The target is a ComF family protein from Lactobacillaceae.

Target sequence: MLHNRSLLAYNEATKQFMQQYKFAGDFRLRQVFSDELRHLINDLHADLIIPIPVNEYTWKTRGFNQVVGMLNNINYENLLISKNNNQHKLQSHKKRYERLFTKQPFKLGDQSLKKIKDKKIILVDDVYTTGRTLYHAADLVQSCQPSELMSVTLAR

Starting binder sequence: SIERFTPGMSEEEAFEIVKAQLEEPVDDDFLRDIARIVLAGLRRGLSADEAMRRLKRLAKEKRASAPQRRAVMYAGILYALAEKRRKAQQ

Modelled complex:
Amino acid sequence: MLHNRSLLAYNEATKQFMQQYKFAGDFRLRQVFSDELRHLINDLHADLIIPIPVNEYTWKTRGFNQVVGMLNNINYENLLISKNNNQHKLQSHKKRYERLFTKQPFKLGDQSLKKIKDKKIILVDDVYTTGRTLYHAADLVQSCQPSELMSVTLAR
Amino acid sequence: SIERFTPGMSEEEAFEIVKAQLEEPVDDDFLRDIARIVLAGLRRGLSADEAMRRLKRLAKEKRASAPQRRAVMYAGILYALAEKRRKAQQ
């Protein structure tokens, strides 16, 4: 079970704000939460902070990782990498089945085992809804045998 | 739908809008301090960054509890949304 801590409820106001921040590309909005997110993460005394990455399409259209943009004055490591071609080639019945069974969208970066093993790890993301993204990330990180693994999000 | 900060709203309206976001009790005096800062910022046309700086100063001066700091964050969100709407209308 992946434990999660969040700053705010995912209500209509936070939903609209996240739409402005991450989809309209308003990078200025990152500062609204940075201090409080830093305080929450620091109070957990983790050894390693790993943000959820954005995929190549999001990077090209938005130009920033919305999670990283809120991690002001926090040492983090980009050990999770989005698979560039995790999208299916065509919409067939077999490809439709694969969409119904969520595929692992991430891979670990170099030296992840030695950086993660026996460490307290926090995964950071912007919103916790179903937890599917965080569970996929947690599956990879757990394979490196951390001493503890939890998540922090802006909203839930 | 969410309620919106607007420059013409009363202090009582701003107070009620922030209070409606909360999942936990926060004292009314603190929420009214938030409302006053929001209204002053809207009337002066302050950016969301400037308004948030003022809201964070209130939280520091009051040694705000975690629920009070969350109320500040909701107010900052609503202010930023109001700033965006104001700029889209110019």

All structures and binding outcomes here are computational predictions, and none has been measured.

## Variant 1: Arg69Leu

Binder Arg69, on helix 4, forms a salt bridge with target Glu36. Arg69Leu comes out far behind the starting design in the prediction. Leucine finds no lasting partner, and binder Arg70 loses its contact with target Leu8. The missing charge pair is the likely cause, and the starting sequence remains the working design.

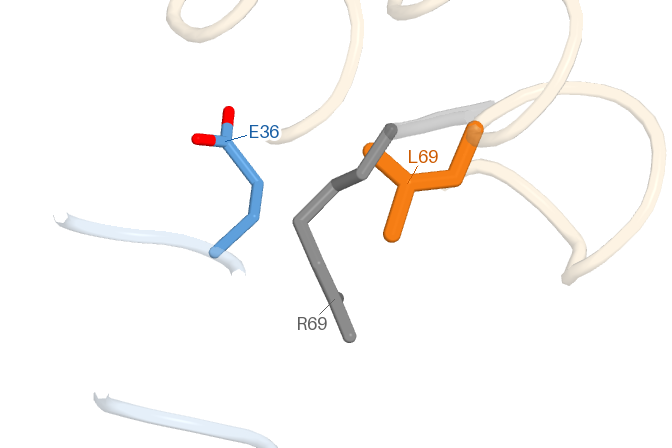
Arg69Leu beside target Glu36, with the old side chain gray, the new one orange and the target residue blue. These views use one predicted model apiece and draw its polar contacts as dashes; the text counts only contacts that most of the models share.

## Variant 2: Met73Leu and Tyr74Glu

On helix 4, binder Met73 lies against target Leu7, Leu8, Phe33 and Glu36, while binder Tyr74 touches target Leu8 and hydrogen-bonds to the Ala9 backbone. The calculation strongly disfavors Met73Leu with Tyr74Glu. No reliable binding arrangement emerges, perhaps because a branched side chain and a carboxylate fit this largely nonpolar patch poorly.

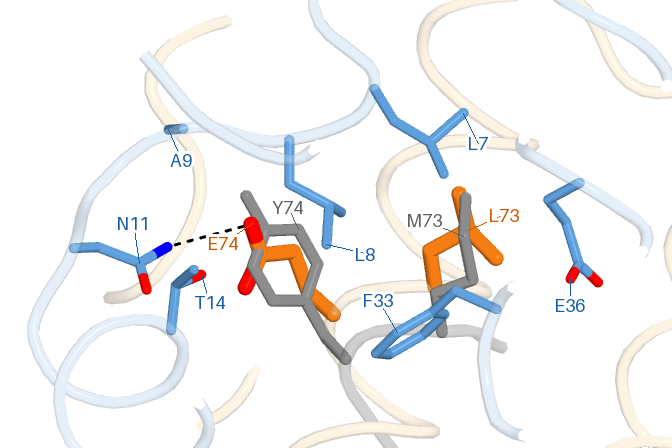
Met73Leu and Tyr74Glu among target residues including Leu7, Leu8, Ala9, Phe33 and Glu36.

## Variant 3: Glu23Asp and Ile77Tyr

Glu23Asp shortens a binder loop residue touching target Ala9, and Ile77Tyr enlarges a helix 4 residue nestled against target Ala13, Thr14, Phe17 and Phe33. The predicted effect is strongly negative. The binder cannot be placed with confidence. Tyrosine may be too bulky here, though the two edits are not separated.

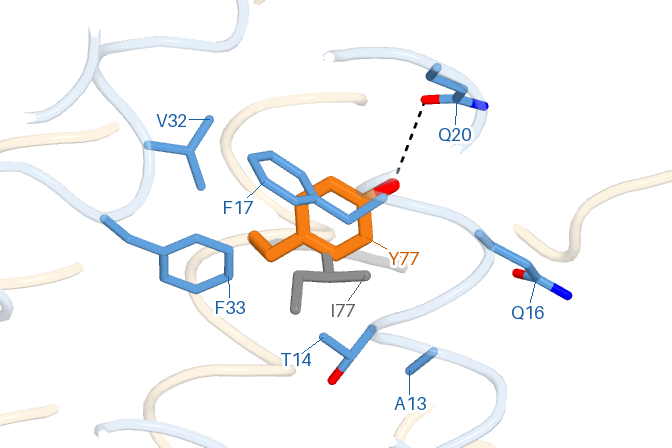
Ile77Tyr with target residues including Ala13, Thr14, Phe17 and Phe33.

## Variant 4: Gly76Tyr and Lys84His

Binder Gly76 grazes target Val32, and binder Lys84, farther along helix 4, rests on target Gln20. Together, Gly76Tyr and Lys84His are predicted to diminish binding. The tyrosine meets Val32, the histidine shifts to target Leu29, and binder Gln21 gains contacts with target Asn11 and Ala13. On helix 3, however, binder Met52 and Lys56 lose target Val32 and Asp35, respectively, suggesting an unhelpful shift in how the binder sits.

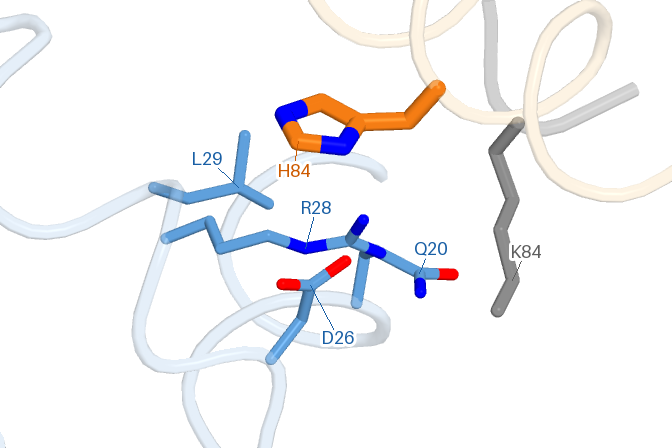
Lys84His near target Gln20, Asp26, Arg28 and Leu29.

## Variant 5: Arg70Leu

Arg70Leu replaces a binder helix 4 residue that leans on target Leu8. This variant falls far behind the working design in the prediction. Its placement becomes uncertain. Leucine could in principle supply similar packing, so the original contact alone does not explain the loss.

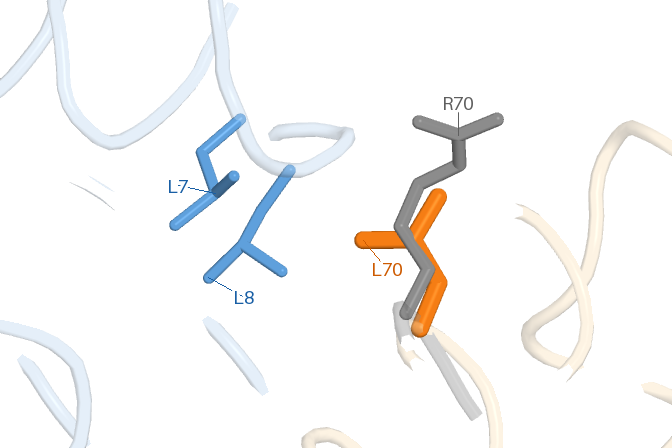
Arg70Leu next to target Leu7 and Leu8.

## Variant 6: Glu23Leu and Met73Trp

Glu23Leu removes the binder's charge beside target Ala9, while Met73Trp replaces the methionine touching target Leu7, Leu8, Phe33 and Glu36. The pair is predicted to be highly deleterious. No dependable complex results. Both leucine and tryptophan may lack a flexibility needed at position 73, but each comes with a second edit.

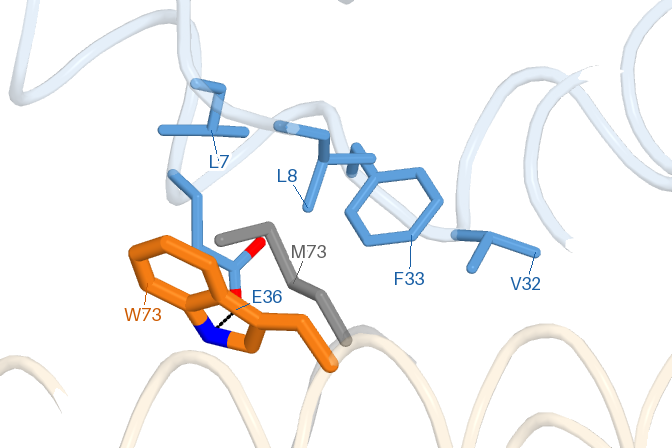
Met73Trp amid target Leu7, Leu8, Val32, Phe33 and Glu36.

## Variant 7: Leu78His and Leu81Phe

On binder helix 4, Leu78 only brushes target Ala13, and Leu81 sits against target Gln16. Leu78His with Leu81Phe is heavily disfavored by the calculation. The binding geometry is unresolved. Added polarity at 78, a rigid ring at 81, or both could be responsible.

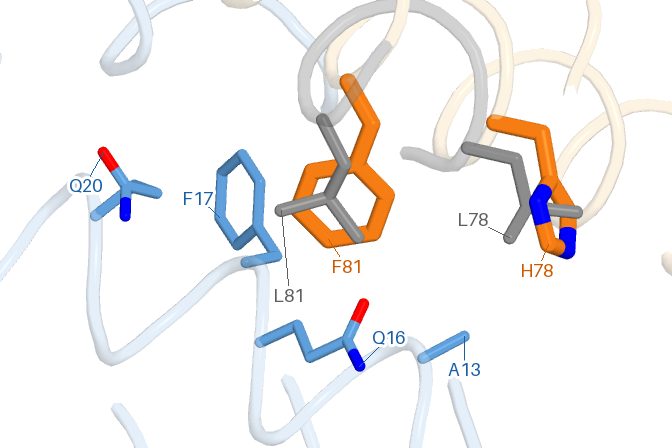
Leu78His and Leu81Phe with target Ala13, Gln16, Phe17 and Gln20.

## Variant 8: Ile77Val

Ile77Val trims one carbon from the binder side chain that meets target Ala13, Thr14, Phe17 and Phe33. The predicted effect is negative. Valine keeps the other partners but no longer reaches Phe17. Binder Met52 picks up target Phe33, while binder Arg70 loses target Leu8. Isoleucine's extra reach toward the Phe17 ring probably matters.

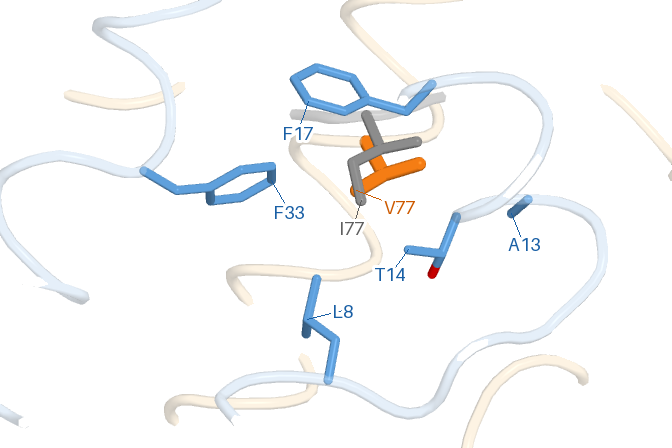
Ile77Val facing target Leu8, Ala13, Thr14, Phe17 and Phe33.

## Variant 9: Leu81Phe and Lys84Asn

Leu81Phe and Lys84Asn change the binder residues resting on target Gln16 and Gln20, respectively. They are predicted to diminish binding greatly, and the model gives no trustworthy placement. The phenylalanine shared with variant 7 is a suspect, though asparagine may also be too short to replace lysine.

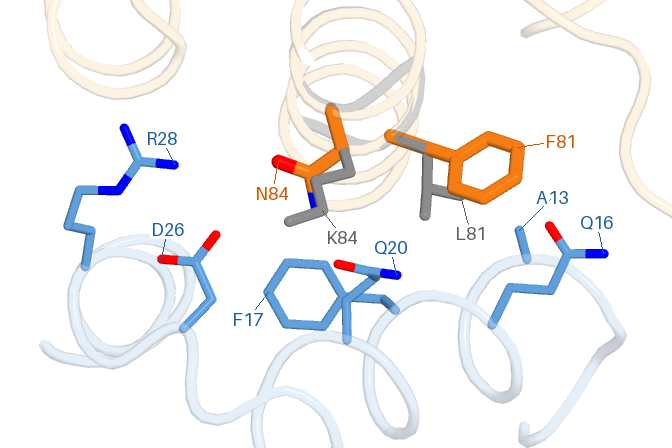
Leu81Phe and Lys84Asn, laid onto the working design's pose, near target residues including Gln16, Phe17 and Gln20.

## Variant 10: Tyr74Glu

Tyr74Glu, now alone, removes the binder side chain that covers target Leu8 and hydrogen-bonds to the Ala9 backbone. It comes out far behind in the prediction. This edit by itself leaves the docking uncertain, so variant 2 says little about Met73Leu. Glutamate lacks both the aromatic surface and the hydroxyl donor, a plausible reason for the loss.

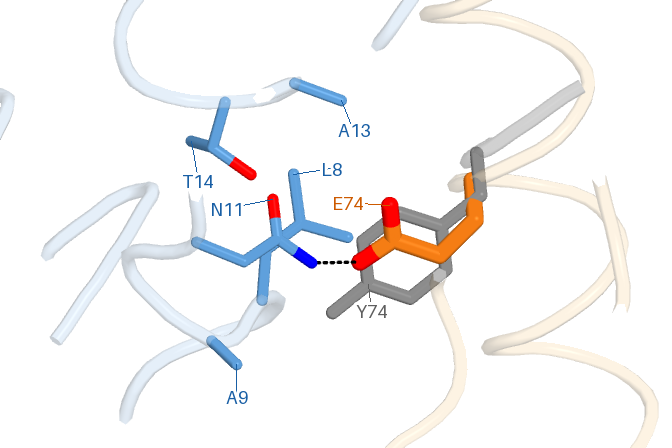
Tyr74Glu alongside target Leu8, Ala9, Asn11, Ala13 and Thr14.

## Variant 11: Met52Asp and Tyr74Met

Met52Asp puts a charge where binder helix 3 touches target Val32, and Tyr74Met replaces the binder's partner for target Leu8 and Ala9. The calculation strongly disfavors the combination and finds no convincing bound arrangement. Hydrophobicity alone may be insufficient at 74, but aspartate beside a valine could also account for the result.

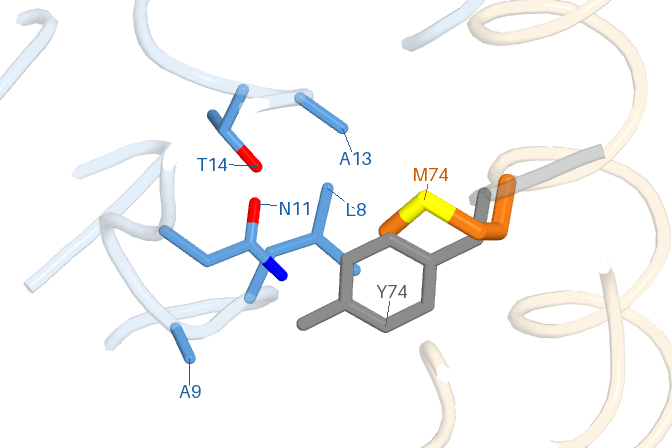
Tyr74Met with target Leu8, Ala9, Asn11, Ala13 and Thr14.

## Variant 12: Val18Ile and Val72Ile

Binder Val18 on helix 1 and Val72 on helix 4 have no persistent contact with the target. Val18Ile with Val72Ile is predicted to boost binding greatly. Neither isoleucine engages the target, but binder Leu81 gains a contact with target Ala13. The extra carbons may improve the binder's own packing and so steady helix 4. Their separate contributions are unknown, and both enter the working design.

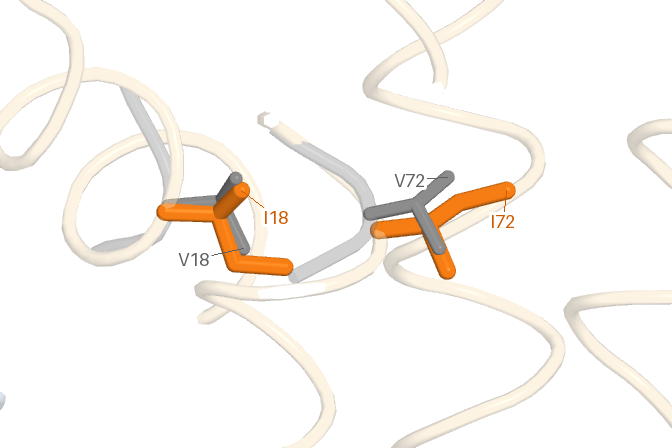
Val18Ile and Val72Ile, with no target residue close enough to be drawn.

## Variant 13: Gly8Glu

Gly8Glu alters a binder loop position with no regular target partner. The predicted effect is positive. Glutamate also stays clear of the target, while contacts fade between binder Arg70 and target Leu8 and between binder Ile77 and target Phe33. These changes do not explain the gain, which might reflect a less flexible loop. The edit joins the working design.

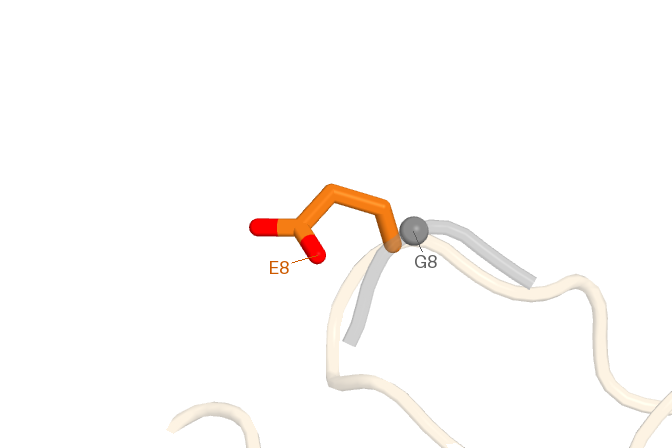
Gly8Glu, with no target residue near enough to appear.

## Variant 14: Met52Ala and Lys56Gln

Binder Met52 touches target Val32, while binder Lys56 forms a salt bridge with target Asp35 and a hydrogen bond to the Gln31 backbone. Met52Ala with Lys56Gln comes out behind the working design in the prediction. Alanine now meets target Arg28 and glutamine meets Val32, which binder Met73 loses. Binder Asp49 gains a hydrogen bond to the Arg28 backbone, but binder Arg53 brings a like charge close to that residue. The new contacts apparently cannot replace the salt bridge and methionine packing.

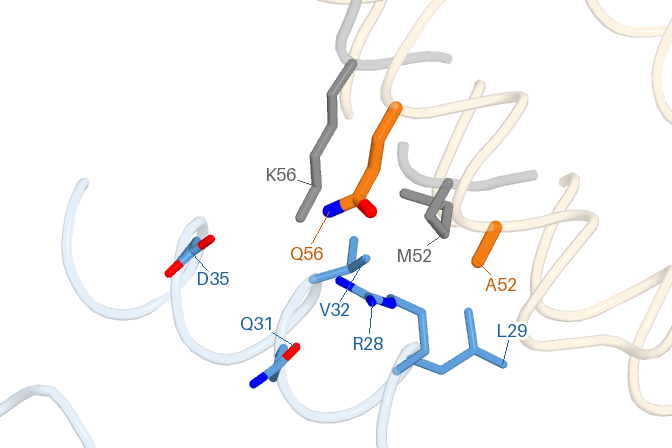
Met52Ala and Lys56Gln opposite target Arg28, Leu29, Gln31, Val32 and Asp35.

## Variant 15: Lys84Leu

Lys84Leu makes the binder's partner for target Gln20 nonpolar. The edit is predicted to be deleterious. Leucine still touches Gln20, and binder Lys87 is no longer close to the like-charged target Arg28, so the contacts offer no clear explanation. Lysine's length or charge may help in ways they miss.

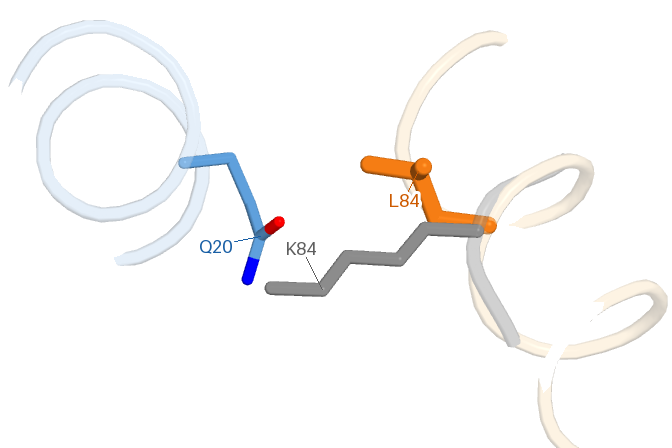
Lys84Leu beside target Gln20.

## Variant 16: Arg70Met and Gly76Val

In the working design, binder Arg70 only skims target Leu7 and Leu8, as binder Gly76 does target Val32. Arg70Met with Gly76Val is disfavored by the calculation. Methionine settles against Leu7, valine reaches target Leu29, and binder Ile77 regains target Phe33. The added packing does not explain the decline, though both this result and variant 4 fit a preference for minimal bulk at 76.

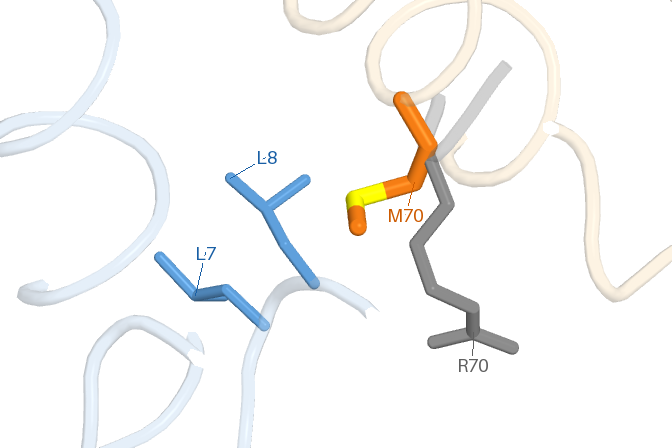
Arg70Met near target Leu7 and Leu8.

## Variant 17: Ala80Leu and Leu81Phe

On helix 4, binder Ala80 lies against target Phe17, and binder Leu81 against target Ala13 and Gln16. Ala80Leu with Leu81Phe has a strongly negative predicted effect. The new leucine meets target Leu29 instead, and phenylalanine spans target Gln16, Phe17 and Gln20. Binder Gln21 rearranges its hydrogen bonds, while binder Asp49 and Met52 lose target Arg28 and Val32. The added bulk may lever helix 3 away.

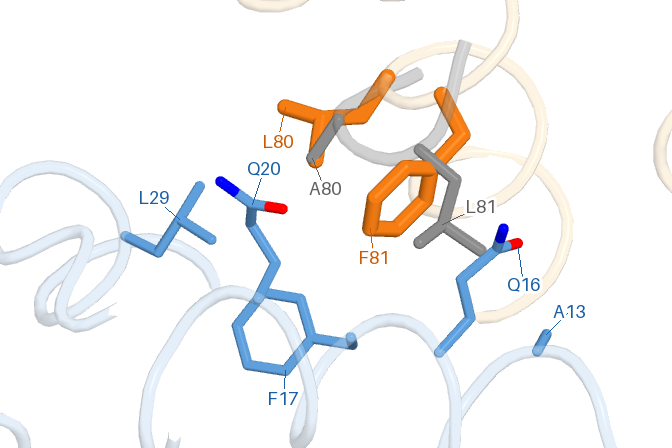
Ala80Leu and Leu81Phe among target Ala13, Gln16, Phe17, Gln20 and Leu29.

## What the predictions favor

The best design carries Val18Ile, Val72Ile and Gly8Glu, and comes out far ahead of the start in the prediction, with a confidently modelled interface.

Final binder sequence: SIERFTPEMSEEEAFEIIKAQLEEPVDDDFLRDIARIVLAGLRRGLSADEAMRRLKRLAKEKRASAPQRRAIMYAGILYALAEKRRKAQQ

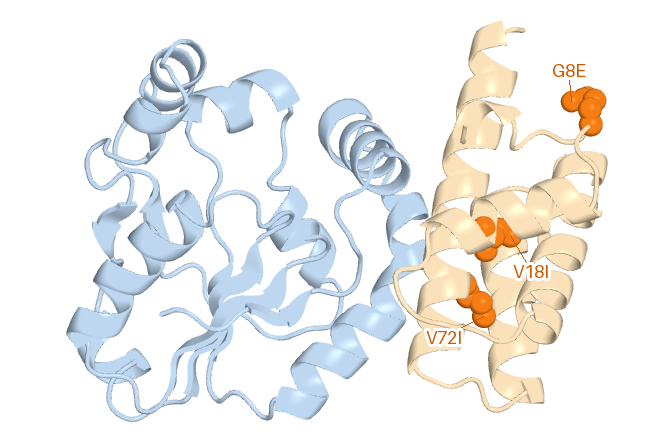
The final complex, with the target pale blue, the binder pale orange and the side chains from Gly8Glu, Val18Ile and Val72Ile as orange spheres.

The predictions favor a binder whose helix 4 presents a closely fitted, mostly nonpolar face. Single edits support tyrosine at 74 for target Leu8 and the Ala9 backbone, isoleucine at 77 to reach target Phe17, and arginine at 69 to pair with target Glu36. They also favor binder Arg70 and Lys84 over leucine, for less evident reasons.

Paired edits suggest, less firmly, keeping the binder's flexible Met73, small Gly76 and Ala80, and aliphatic Leu81. The same holds on helix 3 for Met52 against target Val32 and Lys56 opposite target Asp35.

The calculation argues against acidic residues at the nonpolar contacts and against extra bulk along helix 4, where every variant introducing an aromatic ring falls behind. More contacts do not reliably mean better predicted binding. The favored edits leave the contacting side chains in place and change positions off the interface, possibly helping the binder hold its shape.